# Shaping a minibinder against tRNA 2-thiouridine synthesizing protein D

A tyrosine on a beta strand is the lone aromatic residue at this site, lying near a helix rich in leucine and isoleucine. The target is tRNA 2-thiouridine synthesizing protein D from Permianibacter, and the binder has 66 residues.

Target sequence: MSNFSLYLTTNPFNGQGHLTALKFAQAAIESDHRIAQVFFSGDAVLVGHAANDPASDEPNPQALWQQLASTQQCELLLCSSACQKRGLSAEGERGNVAEKFSVAGLGSLIETALQTDRLIQFPG

Starting binder: GSSYSKSTIKKFIKQLKKKADGLSGSERAMVKKELEEAEEELEEEDEEELEEILTKLLQALIIIIA

Computed backbone of the complex, before any changes:
């Protein structure tokens, strides 16, 4: 059994980065491993935007991450500085972060990753 | 988000240096040198400017436990 931290930096709606990471996460769980955190930075933070509404015939990375977090003790963390640059906030009148996602600083990624077995990057 | 104090970041650097002992050859030397430079920069920076240092620590961590 290994415990993983996943680190994503690419847009959830372009390329394969989020879907590849989701396939990895699901395979790891099926193999009796754990995902402690998924940390999103750069354009990847857009996955946590509450107003996301992709077409019904397309993959929905937000919903897939939310489903994973609902069945596992896995944190979905959006980088605070990347969120600020992109107008994402969990607090106040303009709160627009979807359920199951939290905003956290880069130090949270490092702190948790120092206590996990593997850190896997999905750059896209 | 979270901001981290200099003392917490120093703890991260110490832990990363220990984990870097598991690397071999030039990778170990390179990572340890970068961590020492980050530690020196930490002593000079205000807390509001610590994100750049944390980014350097993340890059080292990726090399160490990828």
């Amino acid at each position: 059994m290994s415990n993983f931290s996943l680190y994503l930096t690419t847009n959830p709606f372009n390329g394969q980065g989020h879907l590849t990471a989701l396939k990895f996460a699901q395979a790891a769980i099926e193999s009796d491993h754990r995902i402690a955190q998924v940390f999103f930075s750069g354009d990847a933070v857009l996955v946590g935007h509450a107003a996301n509404d992709p077409a019904s015939d397309e993959p929905n990375p937000q919903a897939l991450w939310q489903q994973l977090a609902s069945t596992q003790q896995c944190e979905l963390l959006l980088c605070s500085s990347a969120c600020q640059k992109r107008g994402l906030s969990a607090e106040g009148e303009r709160g627009n972060v979807a359920e199951k996602f939290s905003v956290a600083g880069l130090g949270s990624l490092i702190e948790t990753a120092l206590q996990t077995d593997r850190l896997i990057q999905f750059p896209g | 988000g979270s901001s981290y104090s200099k003392s917490t970041i120093k703890k991260f650097i110490k832990q990363l240096k220990k984990k870097a002992d598991g690397l071999s050859g030039s990778e170990r030397a390179m990572v340890k040198k970068e961590l020492e430079e980050a530690e020196e920069e930490l002593e000079e920076e205000d807390e509001e400017e610590l994100e750049e240092i944390l980014t350097k620590l993340l890059q080292a961590l990726i090399i160490i436990i990828a």

All structures and binding effects here are computed estimates that await experimental confirmation. Each round makes replacements in the binder and compares the result with the parent sequence, the best design so far.

## The first helix and its leading loop

Round 1 tries Phe12Tyr + Leu16Arg + Ala66Leu. Phe12 rests on target Ile110, Glu111 and Leu114, Leu16 on target Leu114, and Ala66 grazes target Arg118 and Leu119. Binding-wise, the variant is predicted to be severely impaired and is dropped. No reliable pose emerges; polar groups near target Leu114 may be costly, though no replacement is tested alone.

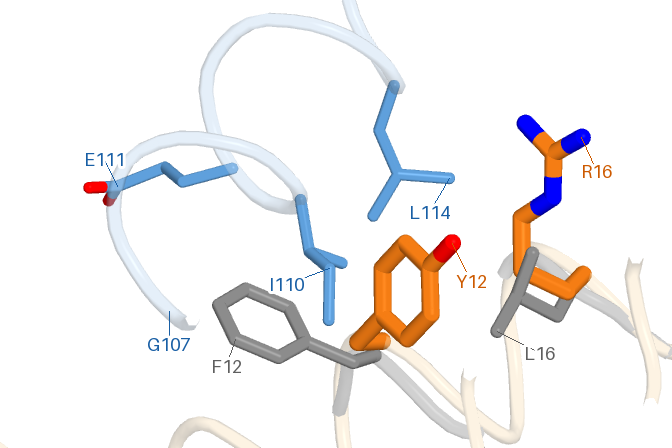
Phe12Tyr + Leu16Arg overlaid on the parent's pose near target Ile110 and Leu114, with old side chains gray, new ones orange and target residues blue. Here and below, any dashes link polar atoms that lie close in one sampled model; a bond that most other predictions lack is treated as absent in the text.

Round 2 tries Tyr4Asp + Phe12Leu. Tyr4 lies on target Gly107 and Ser108 and hydrogen-bonds to Ser108 and Glu111; Phe12 covers target Ile110, Glu111 and Leu114. Evaluated computationally, the pair helps binding and becomes the parent sequence. Asp4 touches target Gly105 and bonds to the Gly107 backbone, while Leu12 trades target Leu114 for Gly107. Smaller side chains may sit closer to this helix, but the credit cannot be divided.

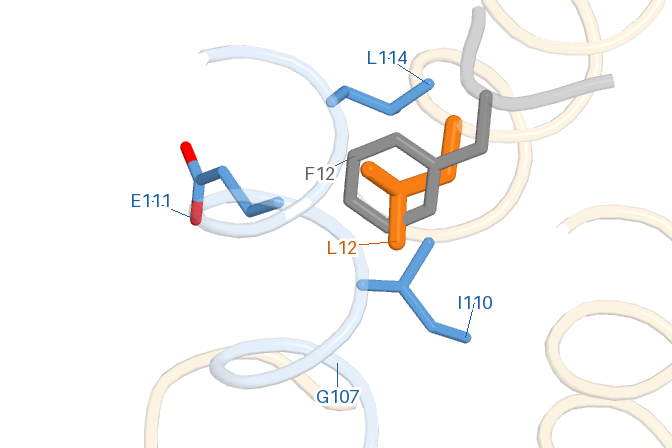
Phe12Leu beside target Gly107, Ile110, Glu111 and Leu114.

Round 3 brings Asp4Ala + Ile62Thr, changing the aspartate bonded to target Gly107 and an isoleucine touching target Gln121. The result is predicted to be a poorer binder than the parent sequence, which stays. Thr62 still meets Gln121, but Ala4 has no lasting contact, so the lost hydrogen bond is a plausible cause.

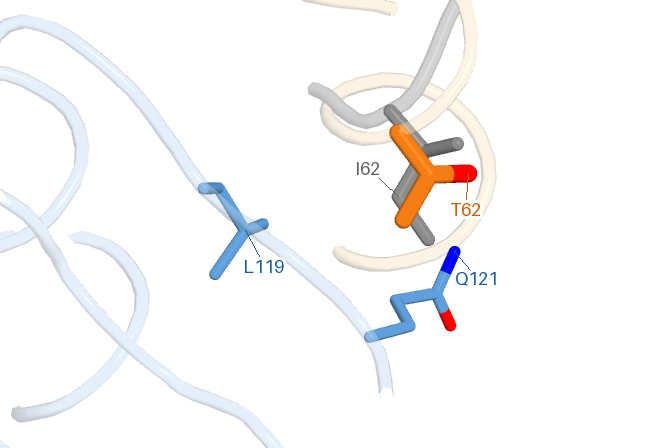
Ile62Thr beside target Leu119 and Gln121.

## The third helix and the target's strand

Round 4 tests Asp4Gly + Leu61Ile. Asp4 holds the target's Gly107 backbone, and Leu61 lies against target Ile110 and Leu114. In silico, the pair should sharply lower affinity, and it is discarded. The model finds no dependable pose. Glycine cannot make the side-chain bond, and isoleucine, branching next to the backbone, may fit poorly at 61.

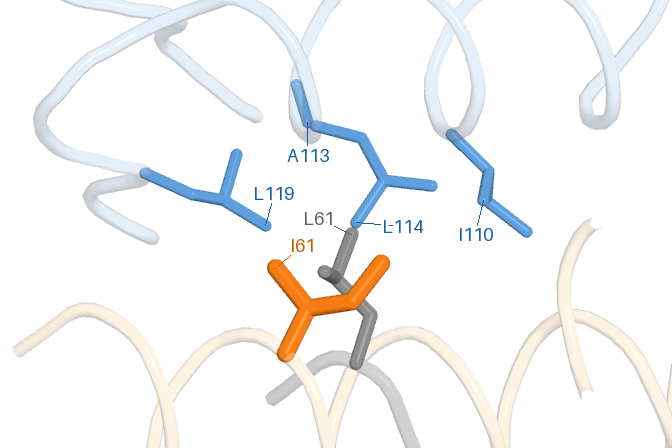
Leu61Ile among target Ile110, Ala113, Leu114 and Leu119.

Round 5 tests Ile65Leu, at a residue touching only target Leu119. Given this replacement, the binder is expected to bind better, and it is carried forward. Leu65 also reaches target Ala113 and Arg118, and its backbone hydrogen-bonds to that of Leu119. Moving the branch one carbon outward probably lets the main chain approach the target's strand.

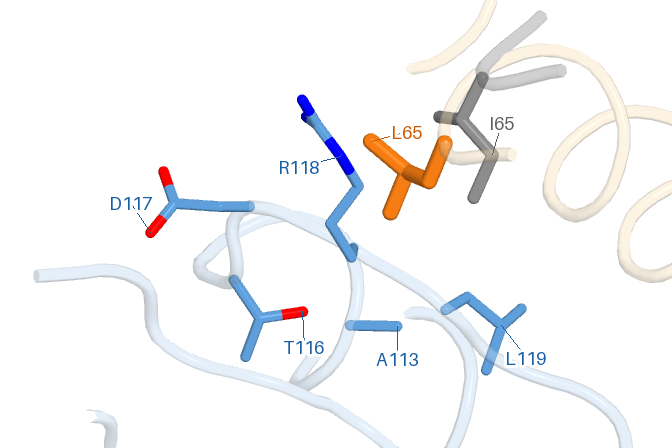
Ile65Leu beside target Ala113, Arg118 and Leu119.

## The edges of the interface

Round 6 makes Ser3Pro, where the serine has no persistent target contact. Predicted binding is essentially unchanged, and Ser3 stays. Proline makes no steady contact either, which probably explains the indifference.

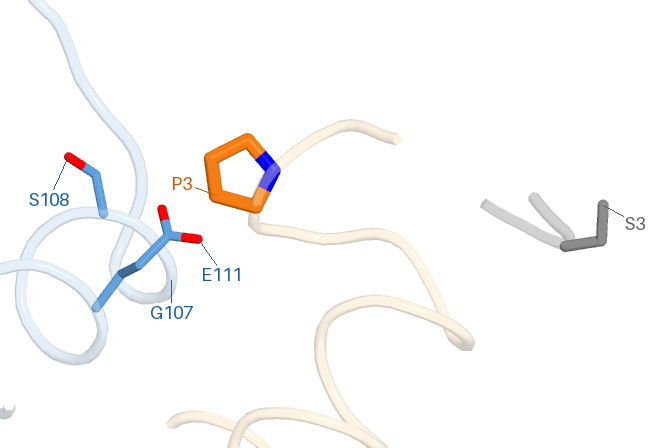
Ser3Pro near target Gly107, Ser108 and Glu111, with the old binder overlaid on the new pose.

Round 7 combines Lys19Met + Glu51His. Lys19 leans on target Leu114, and Glu51 hydrogen-bonds to target Ser81. In the calculation, the pair hurts binding badly and is rejected. Met19 still meets Leu114, but binder Leu16 and Leu61 lose it, and His51 merely brushes target Ser81 and Leu106. Both the missing bond and the loosened packing could contribute.

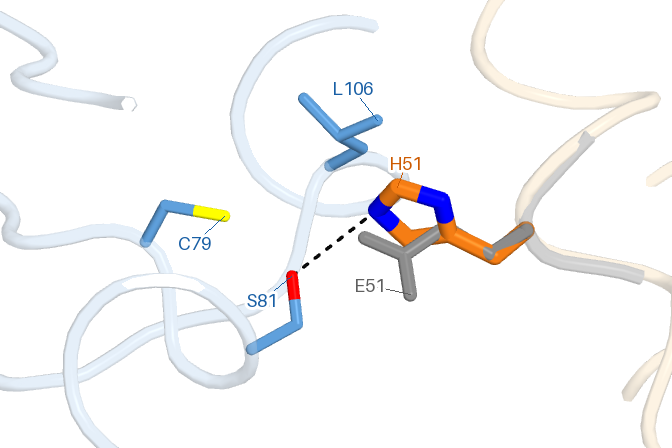
Glu51His near target Cys79, Ser81 and Leu106.

Round 8 makes Ile62Leu, where isoleucine contacts target Leu119 and Gln121. The variant is modelled as a better binder and becomes the parent sequence. Leu62 keeps only Leu119, while binder Glu51 gains target Leu106. The contacts do not clearly explain the gain; leucine's greater preference for helices may help.

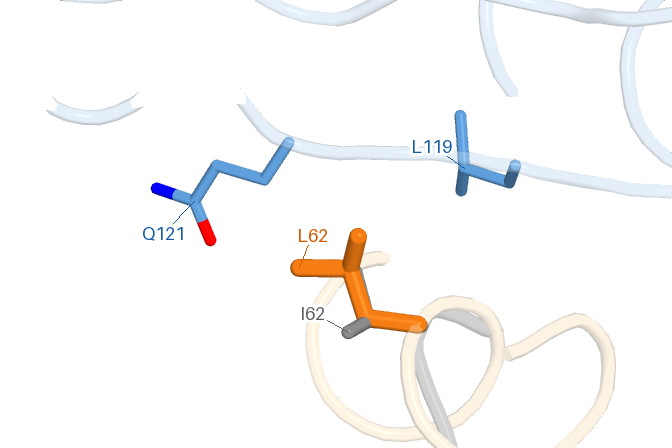
Ile62Leu beside target Leu119 and Gln121.

## The helix end and the hydrophobic center

Round 9 joins Leu12Asn + Glu51Tyr + Leu65Phe. Leu12 touches target Ile110 and Glu111, Glu51 target Ser81 and Leu106, and Leu65 target Ala113, Arg118 and Leu119. In silico, the trio should lower affinity, so the parent sequence stands. Asn12 bonds to Glu111, Tyr51 loses the Ser81 bond, and Phe65 swaps Ala113 for target Leu114 while keeping its backbone bond. The new polar contact may not repay the lost bond and the loss of leucine beside Ile110.

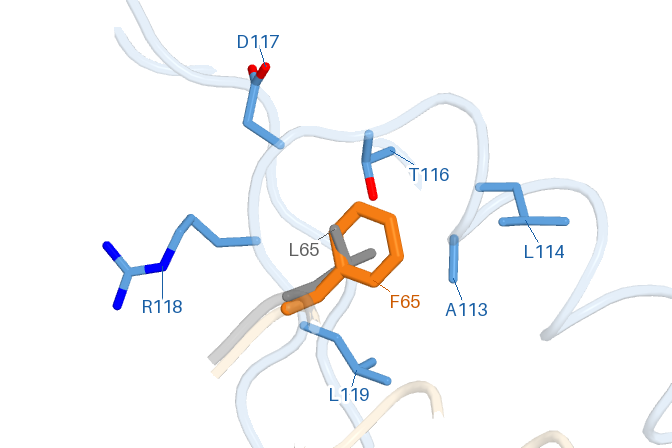
Leu65Phe near target Ala113, Leu114, Arg118 and Leu119.

Round 10 applies Leu65Ile to the leucine that meets target Ala113, Arg118 and Leu119. With this reversal, the binder is expected to bind far worse, and Leu65 stays. Ile65 touches only Leu119 and loses the backbone bond to it, while binder Ala66 loses its backbone bond to Arg118. As the two side chains are isomers, shape appears decisive.

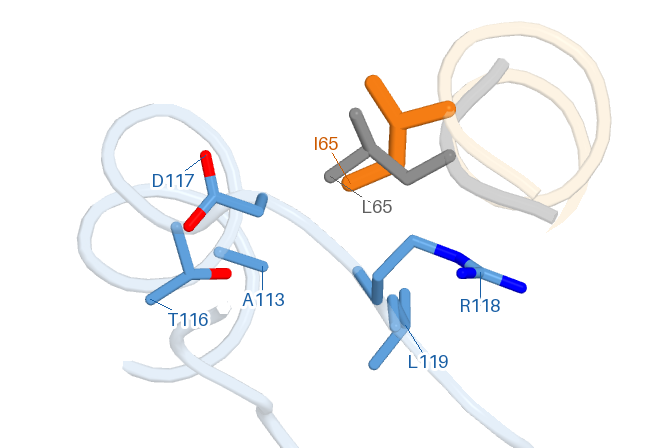
Leu65Ile beside target Ala113, Arg118 and Leu119.

Round 11 applies Leu58Asp to a residue packed against target Tyr7 and Leu109. Modelled binding is greatly impaired, and the variant is dropped. No trustworthy pose remains, probably because a carboxylate must shed water to enter this largely nonpolar patch.

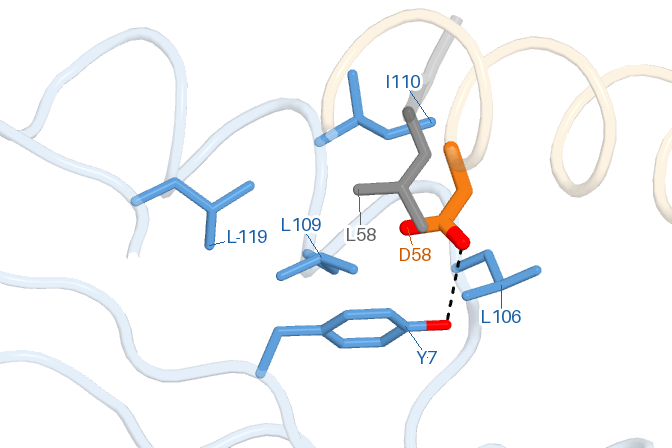
Leu58Asp among target Tyr7, Leu109 and Ile110.

Round 12 tries Thr8Gly + Leu16Met + Leu58Val. Thr8 skims target Glu111, Leu16 touches target Leu114, and Leu58 sits on target Tyr7 and Leu109. By computation, the set helps binding and becomes the parent sequence. Gly8 has no steady contact, Met16 keeps Leu114, and Val58 adds target Ile110. Binder Ser3 and Asp4 also gain contacts around target Gly105 and Gly107. Trimming bulk may let the binder settle closer, though no single replacement can take the credit.

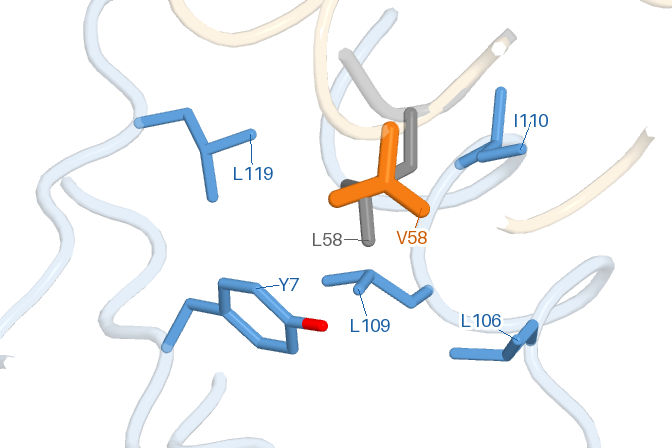
Leu58Val among target Tyr7, Leu109 and Ile110.

## The face of the target's helix

Round 13 tests Ser3Arg + Leu12Phe + Leu61Tyr. Ser3 now touches target Gly107 and bonds to the Ser108 backbone. Leu12 covers target Gly107, Ile110 and Glu111, and Leu61 target Ile110, Leu114 and Leu119. The variant is expected to be a far poorer binder and is set aside. Its placement is uncertain; enlarging all three side chains may crowd the helix.

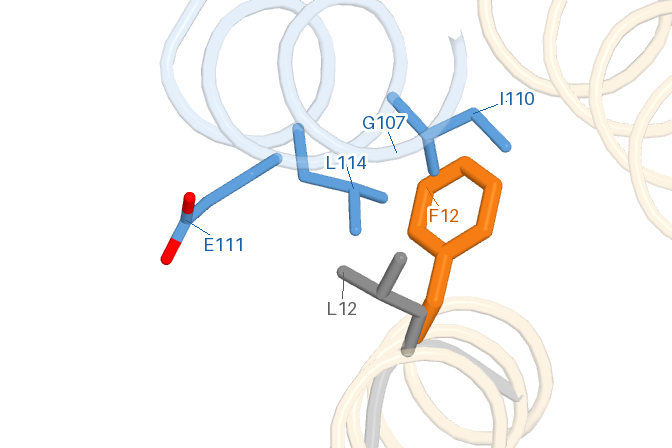
Leu12Phe overlaid on the parent's pose near target Gly107, Ile110, Glu111 and Leu114.

Round 14 tests Leu12Tyr + Leu57Trp, replacing two leucines that both contact target Ile110. In silico, affinity should fall steeply, so both leucines stay. Again no convincing pose is found, suggesting too little room for one or both rings.

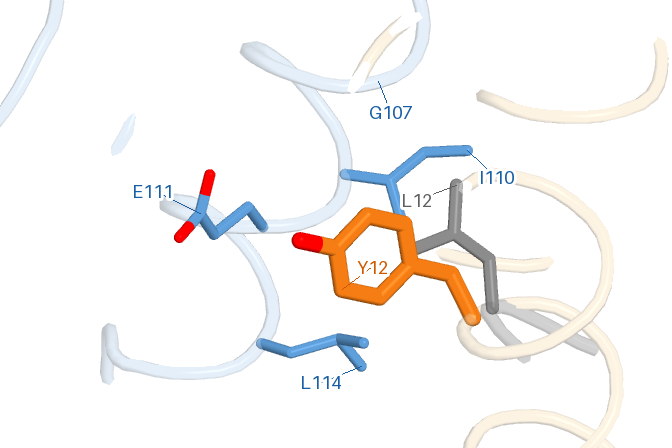
Leu12Tyr beside target Gly107, Ile110, Glu111 and Leu114.

Round 15 tests Leu54Gln + Leu57Thr, at leucines that touch target Leu106 and Ile110 respectively. Given these replacements, the binder is predicted to bind worse, and they are not kept. Both contacts persist, and Gln54 bonds to target Tyr7 and Ser41. However, binder Glu51 loses target Ser81, binder Gln15 loses target Leu114, and binder Val58 loses target Leu109. The new bonds, including others from binder Asp4, apparently fail to offset these losses.

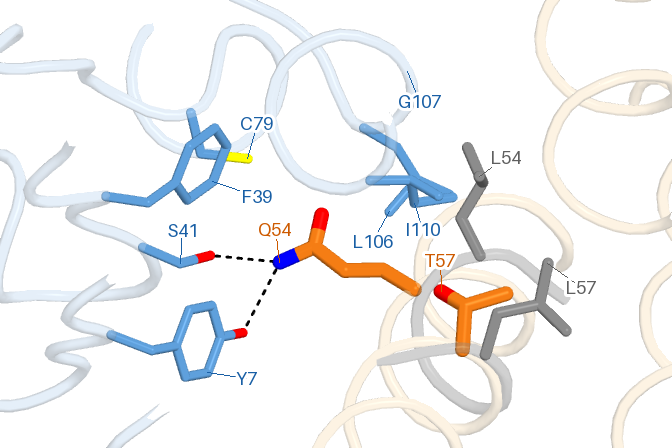
Leu54Gln + Leu57Thr near target Tyr7, Ser41, Leu106 and Ile110.

## Along the third helix

Round 16 makes Leu62Glu, where leucine now rests on target Leu119 and Gln121. Predicted binding is impaired, and Leu62 stays. Glu62 keeps both contacts and adds a hydrogen bond to Gln121, but placing a charge beside Leu119 may cost more than the bond returns.

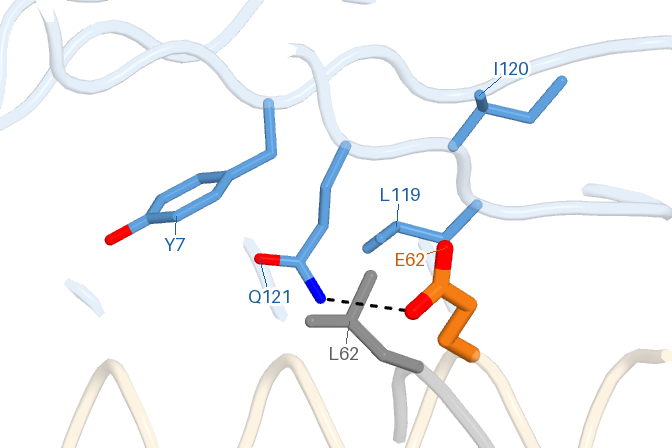
Leu62Glu beside target Leu119 and Gln121.

Round 17 makes Thr55Glu, at a residue only just reaching target Leu106. In the model, it neither helps nor hurts binding and is not adopted. Glu55 is equally peripheral, so its charge can probably remain in water.

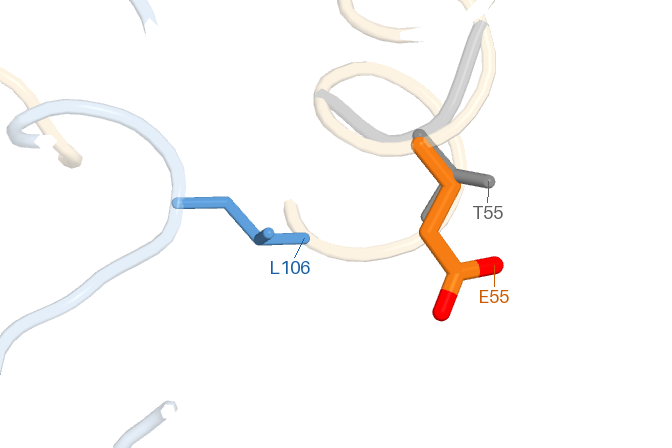
Thr55Glu near target Leu106.

Round 18 combines Ser3Ala + Leu62Ser + Ala66Lys. Ser3 bonds to target Ser108, Leu62 touches target Leu119 and Gln121, and Ala66 makes a backbone bond to target Arg118. The variant is predicted to be on par with the parent sequence, which is retained. Ala3 loses its bond, Lys66 keeps the backbone bond, and both Ser62 and binder Gln59 bond to Gln121. Gains and losses may cancel, and uncharged serine may suit position 62 better than glutamate.

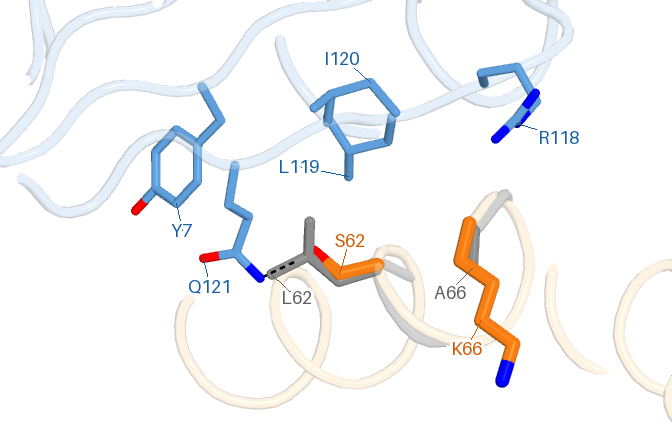
Leu62Ser + Ala66Lys beside target Arg118, Leu119 and Gln121.

Round 19 makes Leu61Phe, where leucine spans target Ile110, Leu114 and Leu119. In silico, it should greatly lower affinity, and it is rejected. Phe61 adds target Ala113, but binder Met16 loses Leu114. The ring probably disturbs neighboring packing despite its wider reach.

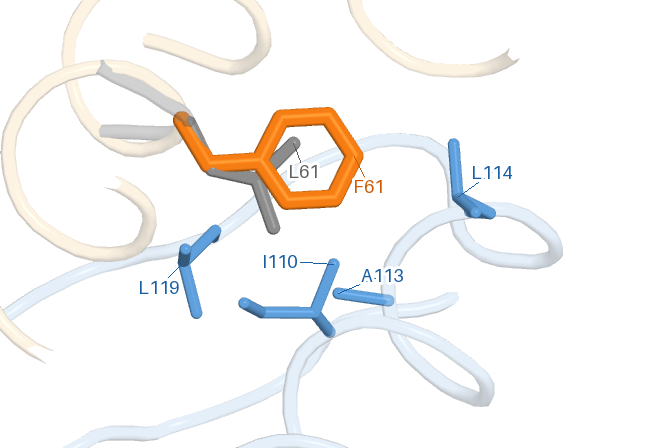
Leu61Phe among target Ile110, Ala113, Leu114 and Leu119.

## What the target wants

The best design comes from round 12 and carries Tyr4Asp + Thr8Gly + Phe12Leu + Leu16Met + Leu58Val + Ile62Leu + Ile65Leu. It has a confidently modelled interface and is predicted to bind far better than the start.

Final binder: GSSDSKSGIKKLIKQMKKKADGLSGSERAMVKKELEEAEEELEEEDEEELEEILTKLVQALLIILA

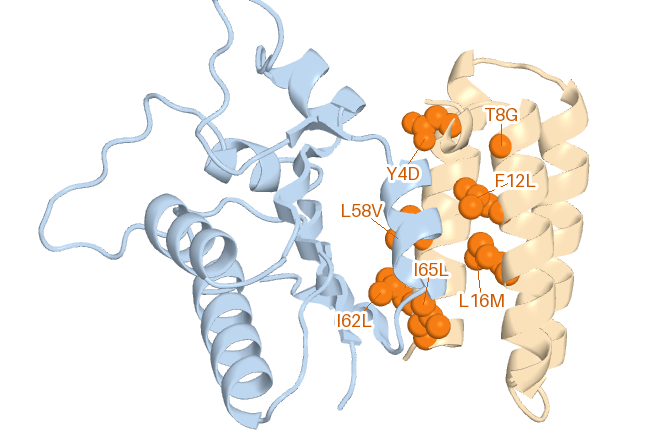
The final complex, with the target pale blue, the binder pale orange and side chains that differ from the start as orange spheres.

The predictions favor medium-sized, nonaromatic hydrophobic side chains over target Leu106, Leu109, Ile110, Leu114 and Leu119. In the binder, these are leucines at 12, 54, 57, 61 and 62, methionine at 16, and valine at 58 against target Tyr7. The clearest preferences, from single replacements, are leucine over phenylalanine at 61 and leucine over isoleucine at 62 and 65. Leu65 appears to let the binder's end form backbone bonds with target Arg118 and Leu119.

At the edges, the models favor keeping binder Asp4 bonded to the target's Gly107 backbone and binder Glu51 to target Ser81, although neither was changed alone. Binder positions 3, 55 and 66 look more tolerant.

The predictions argue against negative charge at binder positions 58 and 62, an aromatic ring at 61 and, less certainly, rings at 12 and 57. They also give little reason to trade well-fitting hydrophobic packing for extra hydrogen bonds.